The target is a response regulator from Pseudomonadota.

Target sequence: MQIGVDCNLAVGNWRIFVLDTDEIGRMAVQFMLHDEYETHEIASLQAAVAKAQDWPPDLIILGEALLDDGRLTVEMVSEQFPNARLMLVVGEARSALSQPVISKGFVFLHKPLRLEDVRAKVAAVLQN

Starting antibody Fv, with heavy (HC) and light (LC) chains each numbered sequentially: VH: EVQLVQSGAEVKKPGSSVKVSCKASGGTFSYLAISWVRQAPGQGLEWMGGIYRLLDTINYAQKFQGRVTITADESTSTAYMELSSLRSEDTAVYYCARQLGVPGPFASWGQGTLVTVSS VL: NFMLTQPHSVSESPGKTVTISCTRSSGSDRRMDVYWYQQRPGSAPTTVIYRNDERASGVPDRFSGSIDSSSNSASLTISGLKTEDEADYYCQSYDNSFKSYVFGGGTKLTVL

A model of the two together, with the target as the first chain:
């Protein structure tokens, strides 16, 4: 037994959006998860919302780059996907800036990302 | 918190049209999804359609396709529902509701607009 | 669109527990997400359950939702019934195929 993922919860039905304007970060997270989950990388909120109308996600993994221009907040993104859980990928500097906004118990993925940590936290979020 | 205020009650003749307004306050209007729901006297809730501002998309329930038109005016933060070719069975309370996301529940409801269709 | 079927009415005494069912007609969808609304006479609906088992803000914890995907059904359970719970209750779900919402027929809860 190698992963903190519950096989019944992780297999088949779980739908994950990796939502990030940073192509490298987005692809890295998708690569870490695509073997165990149905994972789609998406570059914009508009594209994510459009896809969700036909294919609702269970989890949004939101990259910090999407928040960089200040037009979107974590709360605004969260409200667009009320049926999905939310995780936020942050670097050290962004983590300090984001703390007051996301003090409501969001799960963080801190850069640099580790495969085992990402998989364990995703499994825990989907189980809960 | 988003609040929705609707236009007042209307009495209409069969064959005419009615246009109900729904003004949103709070939140950012371009990120809101607004649905329209009606309730005939003594009956249940019936979804008519909705507009999703972020995507500039409109969806109608099949039953109302061709008779209902949903629009929005960004400058006044107001959504509209127009129902044409009115019949007596269109007598109902018409609600607007703020839809949370895609898909998602309705969180904020307008107060309702009674539309009475009679000769 | 699929249909959502609810009992027309249910009744129970104060302090007891009632369960209101919501059954989706034949659908091939893997997962069912259901929202629940309460409507008192003369009022607009208010949201009780945001999805499946997640309560809306301010809703007492004696209100709970559940899903049985194998039978295409959802339930709203109200324990410790109070007279103030007397209302109509509607379930709702989204139909991806038609990009539309479907309401159940509604259930009148009477607290005797």
């Amino acid at each position: 037994m190698q992963i903190g993922v519950d096989c019944n919860l992780a297999v088949g039905n779980w739908r994950i959006f990796v939502l990030d304007t940073d192509e490298i970060g987005r692809m890295a997270v998708q690569f870490m998860l695509h073997d165990e989950y149905e994972t789609h990388e998406i570059a914009s909120l508009q594209a994510a919302v459009a896809k969700a109308q036909d294919w609702p996600p269970d989890l949004i993994i939101l990259g910090e780059a999407l928040l960089d221009d200040g037009r979107l907040t974590v709360e605004m993104v969260s409200e667009q996907f009320p049926n999905a859980r939310l995780m936020l990928v942050v670097g050290e500097a962004r983590s300090a800036l984001s703390q007051p906004v996301i003090s409501k118990g969001f799960v963080f993925l801190h850069k640099p990302l580790r495969l085992e940590d990402v998989r364990a936290k995703v499994a825990a979020v989907l189980q809960n | 918190e988003v609040q929705l205020v609707q236009s007042g009650a209307e009495v209409k003749k069969p064959g005419s049209s009615v246009k109900v307004s729904c003004k949103a306050s709070g939140g950012t209007f371009s990120y809101l999804a607004i649905s329209w729901v009606r309730q005939a006297p003594g009956q249940g809730l019936e979804w008519m359609g909705g507009i999703y501002r972020l995507l500039d998309t409109i969806n109608y329930a099949q039953k109302f396709q061709g008779r209902v038109t949903i629009t929005a005016d960004e400058s006044t933060s107001t959504a509209y529902m127009e129902l044409s070719s009115l019949r007596s069975e269109d007598t109902a309370v018409y609600y607007c509701a703020r839809q949370l996301g895609v898909p998602g529940p309705f969180a904020s409801w307008g107060q309702g607009t009674l539309v009475t269709v009679s000769s | 669109n699929f249909m959502l079927t609810q009992p027309h009415s249910v009744s129970e005494s104060p302090g007891k527990t009632v369960t209101i069912s919501c059954t989706r007609s034949s659908g091939s969808d893997r997962r069912m997400d259901v929202y629940w609304y309460q409507q008192r006479p003369g009022s607009a609906p208010t949201t009780v359950i945001y999805r499946n088992d997640e309560r809306a803000s301010g809703v007492p914890d004696r209100f709970s939702g559940s899903i049985d995907s194998s039978s295409n059904s959802a339930s709203l359970t109200i324990s410790g019934l109070k007279t103030e719970d007397e209302a109509d209750y509607y379930c709702q779900s989204y139909d991806n195929s038609f990009k539309s919402y479907v309401f159940g027929g509604g259930t009148k809860l009477t607290v005797l």

Every structure and outcome here comes from computation, with nothing measured in an assay.

## HC R98Y with LC Y35N

This double mutant scores level with the starting design, which remains the parent, the design on which the next change is made. HC Arg98 in CDR-H3 forms a salt bridge with target Glu79, and LC Tyr35 in CDR-L1 hydrogen-bonds to target Asn83. Neither replacement keeps a steady contact. New interactions elsewhere, including LC Tyr94 against target Pro56, may offset the losses.

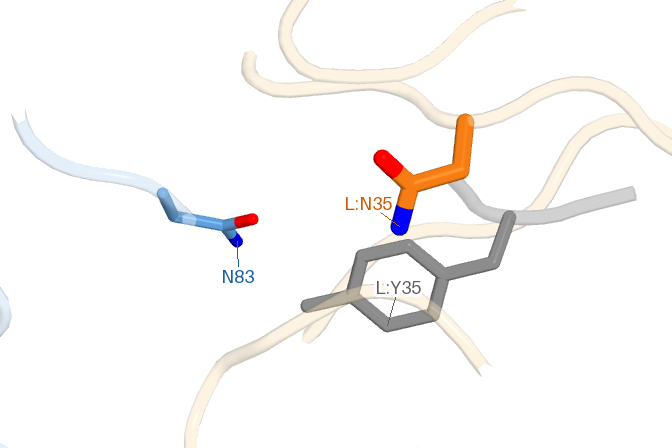
LC Y35N near target Asn83, with the old side chain in gray, the new one in orange and the target in blue. Here and below, any dashes link polar atoms that lie close in one sampled model; the description keeps to bonds found in a majority of the models.

## LC D33Y

The calculation strongly favors LC D33Y, and this mutant becomes the parent. The CDR-L1 aspartate only grazes target Asn83, whereas tyrosine rests against target Val5, Pro56 and Asn83 in a shifted pose. A broad ring probably covers partly nonpolar surface that the short, charged side chain cannot use.

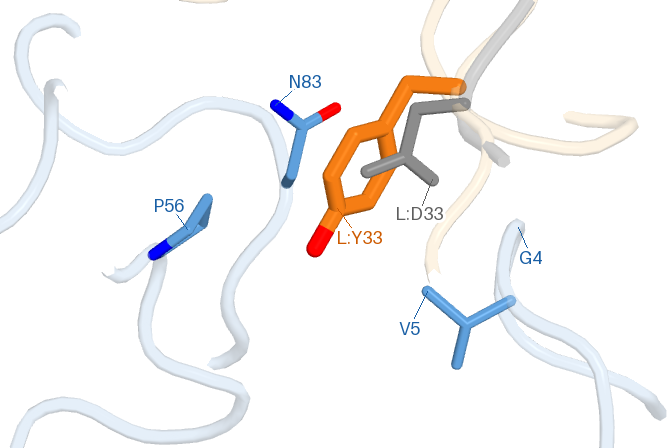
LC D33Y with target Gly4, Val5, Pro56 and Asn83.

## HC Y31F

HC Y31F is neither favored nor disfavored, so tyrosine stays. Both rings at this CDR-H1 position lie against target Leu45, Leu72 and Met76. The pose moves and a backbone hydrogen bond to target Gln80 disappears, which suggests that neither this bond nor the hydroxyl contributes much.

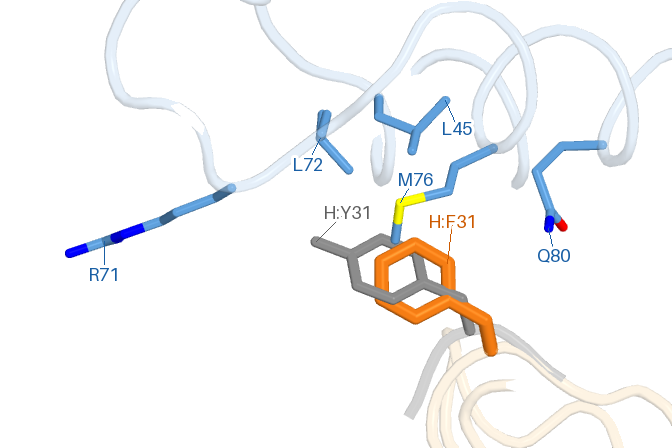
HC Y31F beside target Leu45, Leu72, Met76 and Gln80.

## HC G104L

With HC G104L, the mutant scores far below the parent. This CDR-H3 glycine makes only light contact with target Pro82 and Asn83. The leucine version cannot be placed on the target with confidence, so there are no new contacts to interpret, although lack of room for a side chain is a plausible cause.

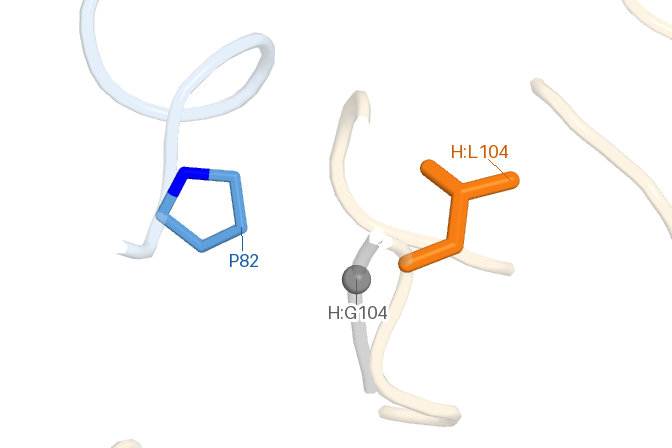
HC G104L next to target Pro82.

## HC L100Q

The CDR-H3 change HC L100Q gives a poorer predicted binder. Glutamine touches target Glu79 and Pro82 just as leucine does, in an altered pose, so the contacts alone do not explain the drop. A polar amide may suit the proline ring less well than a hydrocarbon side chain.

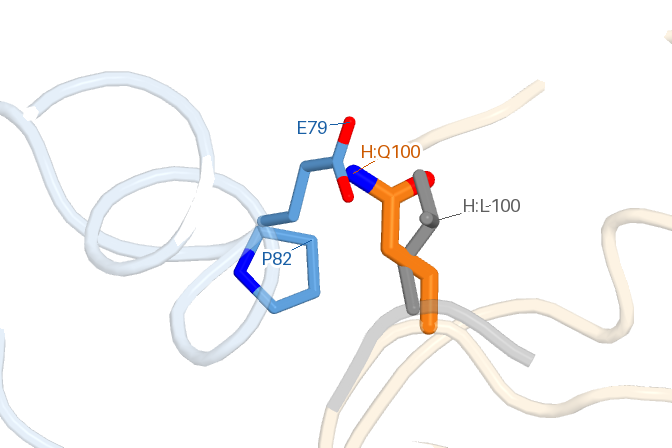
HC L100Q with target Glu79 and Pro82.

## HC G101Y

HC G101Y is heavily disfavored by the calculation. In the parent, this CDR-H3 glycine forms a backbone-to-backbone hydrogen bond with target Glu79, but with tyrosine no reliable pose emerges. Such a close approach of two main chains probably leaves little space for a ring.

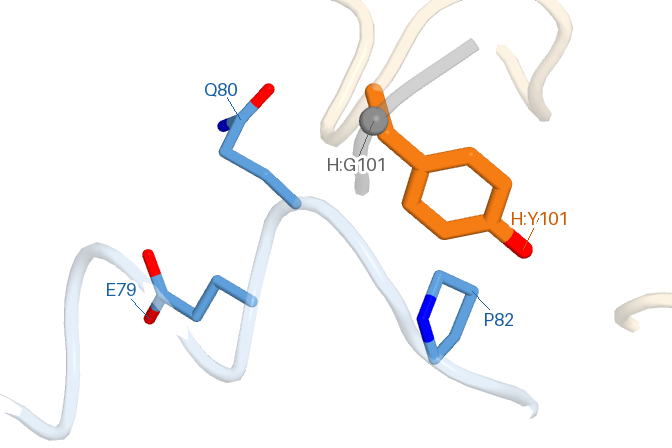
HC G101Y near target Glu79, Gln80 and Pro82.

## HC R98K with LC Y35P

Together, HC R98K and LC Y35P score below the parent. Lysine preserves the salt bridge to target Glu79, while proline gives up the hydrogen bond to target Asn83. As the binder repositions, HC Pro103 loses its contacts with target Pro56 and Asn83, and LC Tyr33 also leaves that proline. The new proline may distort the LC backbone, but the effects of the two changes cannot be separated.

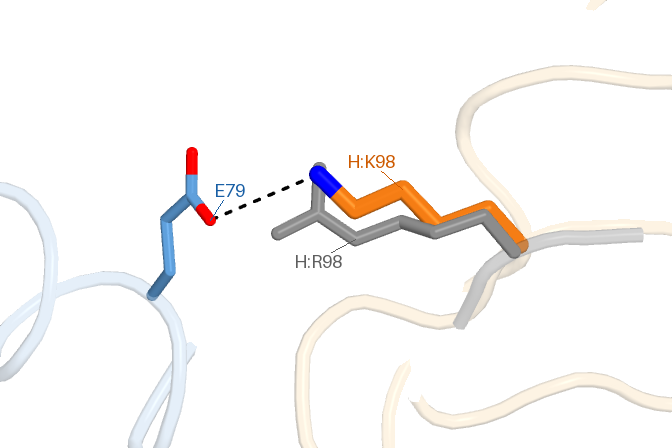
HC R98K beside target Glu79.

## HC R53L with LC N96R

Pairing HC R53L with LC N96R yields a better predicted binder, and both changes are carried forward. HC position 53, in CDR-H2, has no consistent target contact with either residue. In CDR-L3, LC Asn96 only brushes target Gln53 and Asp54, whereas the longer arginine settles against Asp54. Positive charge beside that acid may outweigh the nearness of target Arg15, though neither change is tested alone.

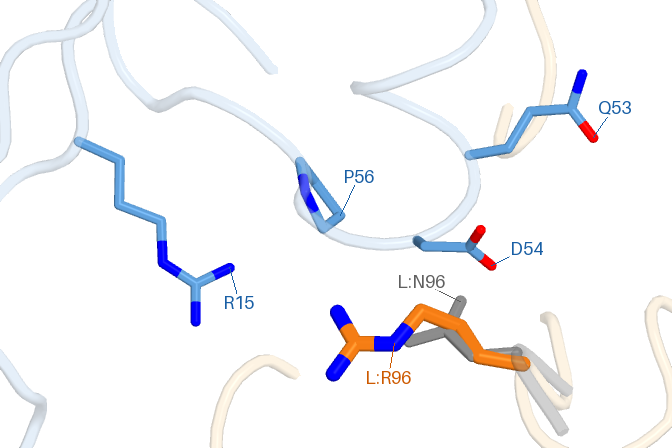
LC N96R among target Arg15, Gln53, Asp54 and Pro56.

## HC G104A

The HC G104A mutant is a much poorer predicted binder than the new parent. Alanine makes fuller contact with target Pro82 than glycine does, but target Glu79 loses both its salt bridge with HC Arg98 and its backbone bond with HC Gly101. Even a methyl group appears enough to disturb the seating of CDR-H3.

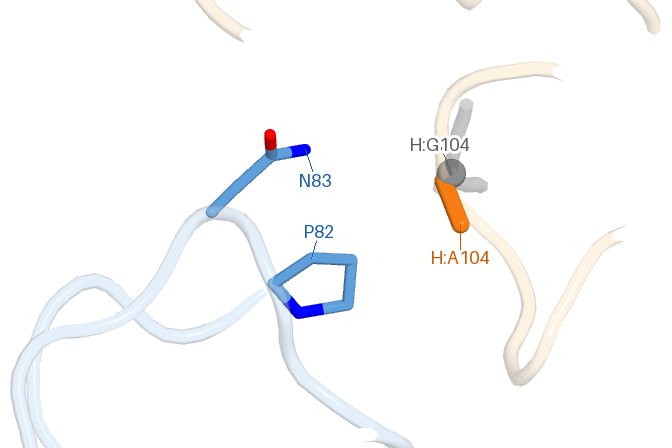
HC G104A with target Pro82 and Asn83.

## LC R51K

LC R51K scores about the same as the parent and is not kept. The CDR-L2 arginine hydrogen-bonds to the backbone of target Pro82 and leans on target Asn83, but it also sits near the positive charge of target Arg85. Lysine only skims the surface. Lost contacts and relieved repulsion may roughly cancel.

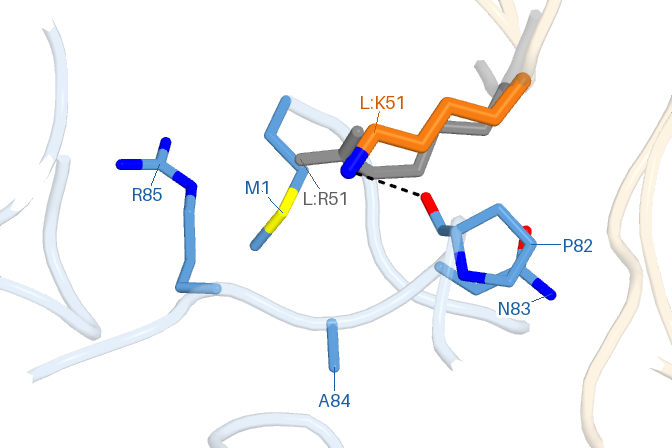
LC R51K near target Pro82, Asn83, Ala84 and Arg85.

## LC Y33V

The calculation strongly disfavors LC Y33V. Tyrosine spans target Pro56 and Asn83, while valine scarcely reaches the latter. The pose also changes, and HC Leu100 comes away from target Glu79. Since both aspartate and valine fare far worse than tyrosine here, the position seems to need reach and a broad surface more than hydrophobicity alone.

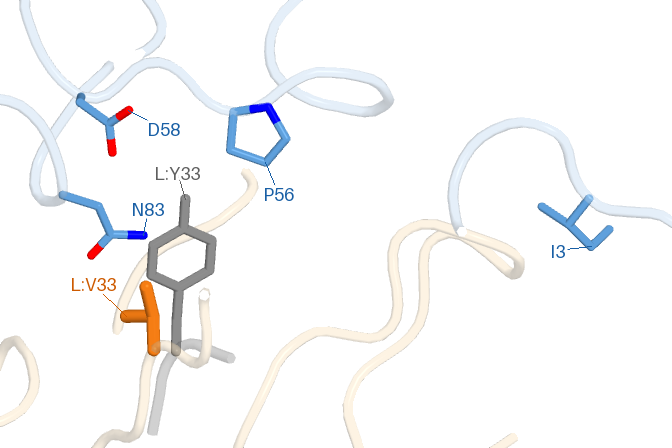
LC Y33V with target Ile3, Pro56, Asp58 and Asn83.

## HC R98Y with HC L100W

A mutant carrying HC R98Y and HC L100W scores below the parent. Tyrosine forfeits the salt bridge to target Glu79. Tryptophan still touches that glutamate and adds a backbone hydrogen bond to target Gln80, but lacks leucine's contact with target Pro82. The backbone bond from HC Gly101 is lost too. HC R98Y is tolerated in its earlier pairing, which casts suspicion on the bulky tryptophan, although the different parent and partner change leave this uncertain.

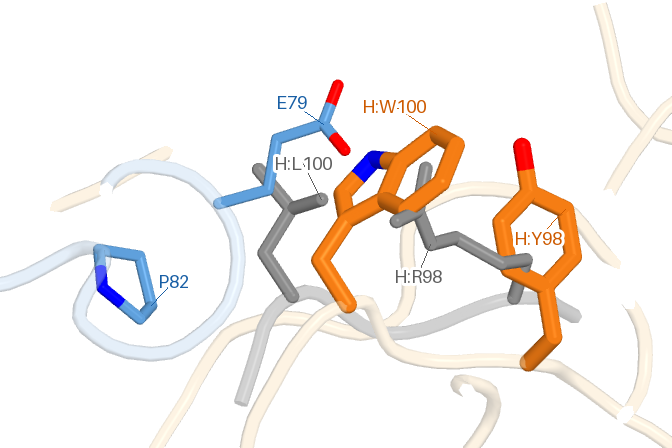
HC R98Y and HC L100W beside target Glu79 and Pro82.

## HC G101N

HC G101N makes a far poorer predicted binder. The parent's glycine bonds to the main chain of target Glu79, whereas the asparagine mutant has no trustworthy placement. A modest polar residue thus fails much as tyrosine does, suggesting that the loop needs glycine's small size or its unusual backbone freedom.

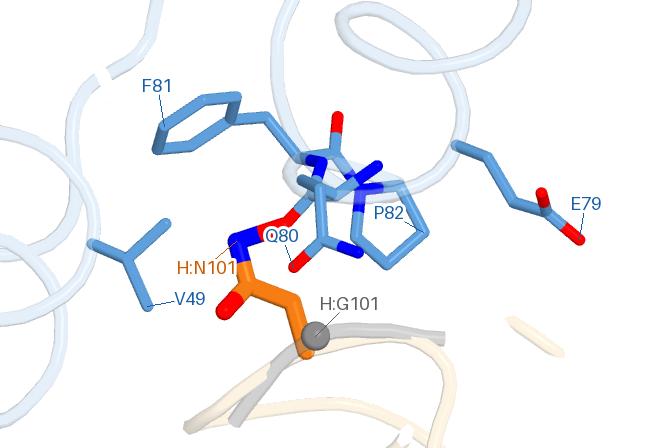
HC G101N among target Val49, Glu79, Gln80, Phe81 and Pro82.

## LC Y35F

The calculation has no clear preference between LC Y35F and the parent, which is retained. Removing the hydroxyl removes the hydrogen bond to target Asn83 and leaves only a glancing contact. That bond appears dispensable, in keeping with the neutral double mutant containing LC Y35N.

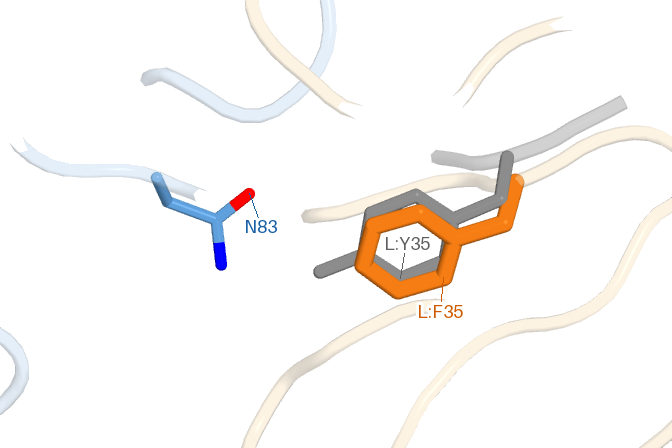
LC Y35F next to target Asn83.

## HC Y31T

HC Y31T is disfavored by the calculation. Threonine gives up tyrosine's packing against target Leu45, Leu72 and Met76, and only just reaches target Gln80. Phenylalanine keeps that packing and is tolerated, so covering this hydrophobic patch is probably the ring's main contribution.

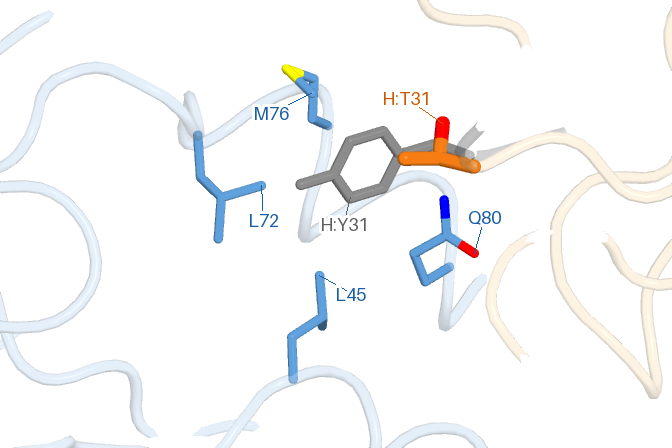
HC Y31T with target Leu45, Leu72, Met76 and Gln80.

## HC P103D

The HC P103D mutant scores above the parent and replaces it. Aspartate keeps this CDR-H3 position's backbone hydrogen bond to target Asn83 and adds one through its side chain, a carboxylate being a good acceptor for an amide. LC Arg96 gains a hydrogen bond and packing with target Gln53, and LC Arg31 meets target Pro56 as LC Tyr33 leaves it. The benefit may come from the new bond, these adjustments or both.

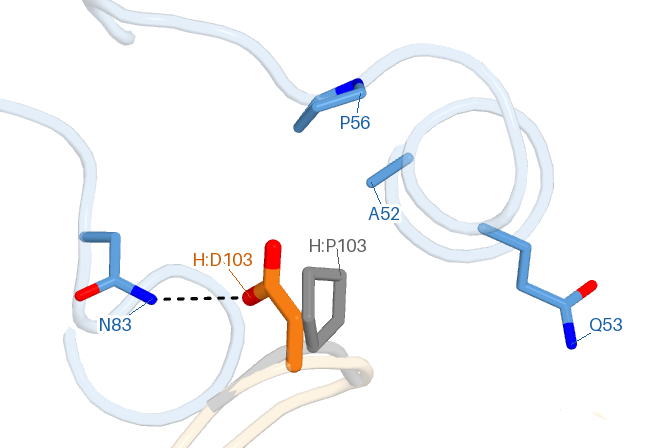
HC P103D among target Ala52, Gln53, Pro56 and Asn83.

## HC G104F

HC G104F scores far below the parent. Glycine again lies lightly against target Pro82 and Asn83, and phenylalanine leaves the complex without a dependable pose. Alongside the alanine and leucine results, this suggests that the loop has little tolerance for any side chain here.

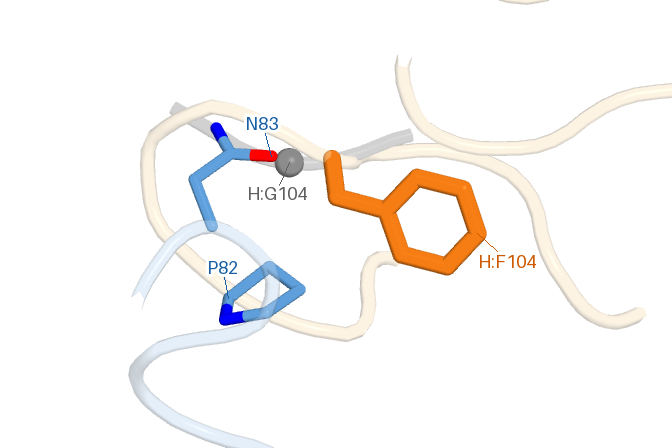
HC G104F near target Pro82 and Asn83.

## What the predictions favor

The best design carries LC D33Y, HC R53L, LC N96R and HC P103D. It is a far better predicted binder than the starting design, and its interface is modelled with confidence.

Its sequence: VH: EVQLVQSGAEVKKPGSSVKVSCKASGGTFSYLAISWVRQAPGQGLEWMGGIYLLLDTINYAQKFQGRVTITADESTSTAYMELSSLRSEDTAVYYCARQLGVDGPFASWGQGTLVTVSS VL: NFMLTQPHSVSESPGKTVTISCTRSSGSDRRMYVYWYQQRPGSAPTTVIYRNDERASGVPDRFSGSIDSSSNSASLTISGLKTEDEADYYCQSYDRSFKSYVFGGGTKLTVL

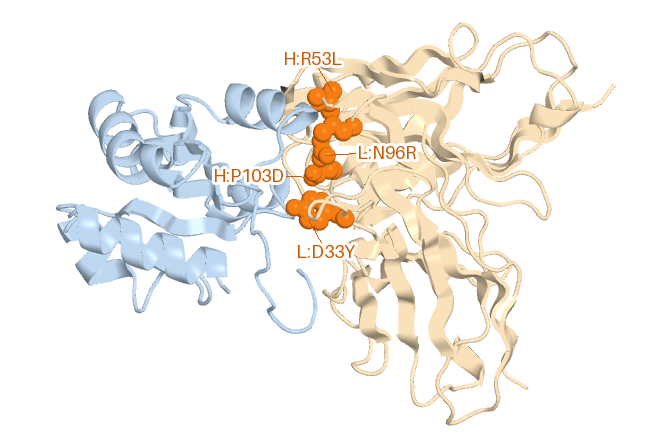
The whole final complex, with the target in pale blue, the binder in pale orange and the side chains that differ from the start as orange spheres.

On the target's helical face, the predictions favor nonpolar cover. Either tyrosine or phenylalanine at HC 31 serves for target Leu45, Leu72 and Met76. HC Tyr52, Leu54 and Leu55 gather around target Val49, although no mutant tests them.

Around target Glu79, Pro82 and Asn83, they favor a closely fitted CDR-H3, with leucine at HC 100, glycines at HC 101 and 104, and a hydrogen-bonding aspartate at HC 103. A large aromatic side chain at LC 33 complements this loop, with tyrosine giving the largest gain. Near the target's acids, the best design places positive residues: HC Arg98 at Glu79, LC Arg31 at Asp58, and LC Arg96 and Lys99 at Asp54. Their individual worth is less certain, and LC Arg96 is tested only together with HC Leu53.

The hydroxyls of HC Tyr31 and LC Tyr35 appear optional, and LC 51 accepts lysine. The changes to avoid are a short side chain at HC 31 or LC 33, glutamine at HC 100 and, above all, replacement of HC Gly101 or Gly104.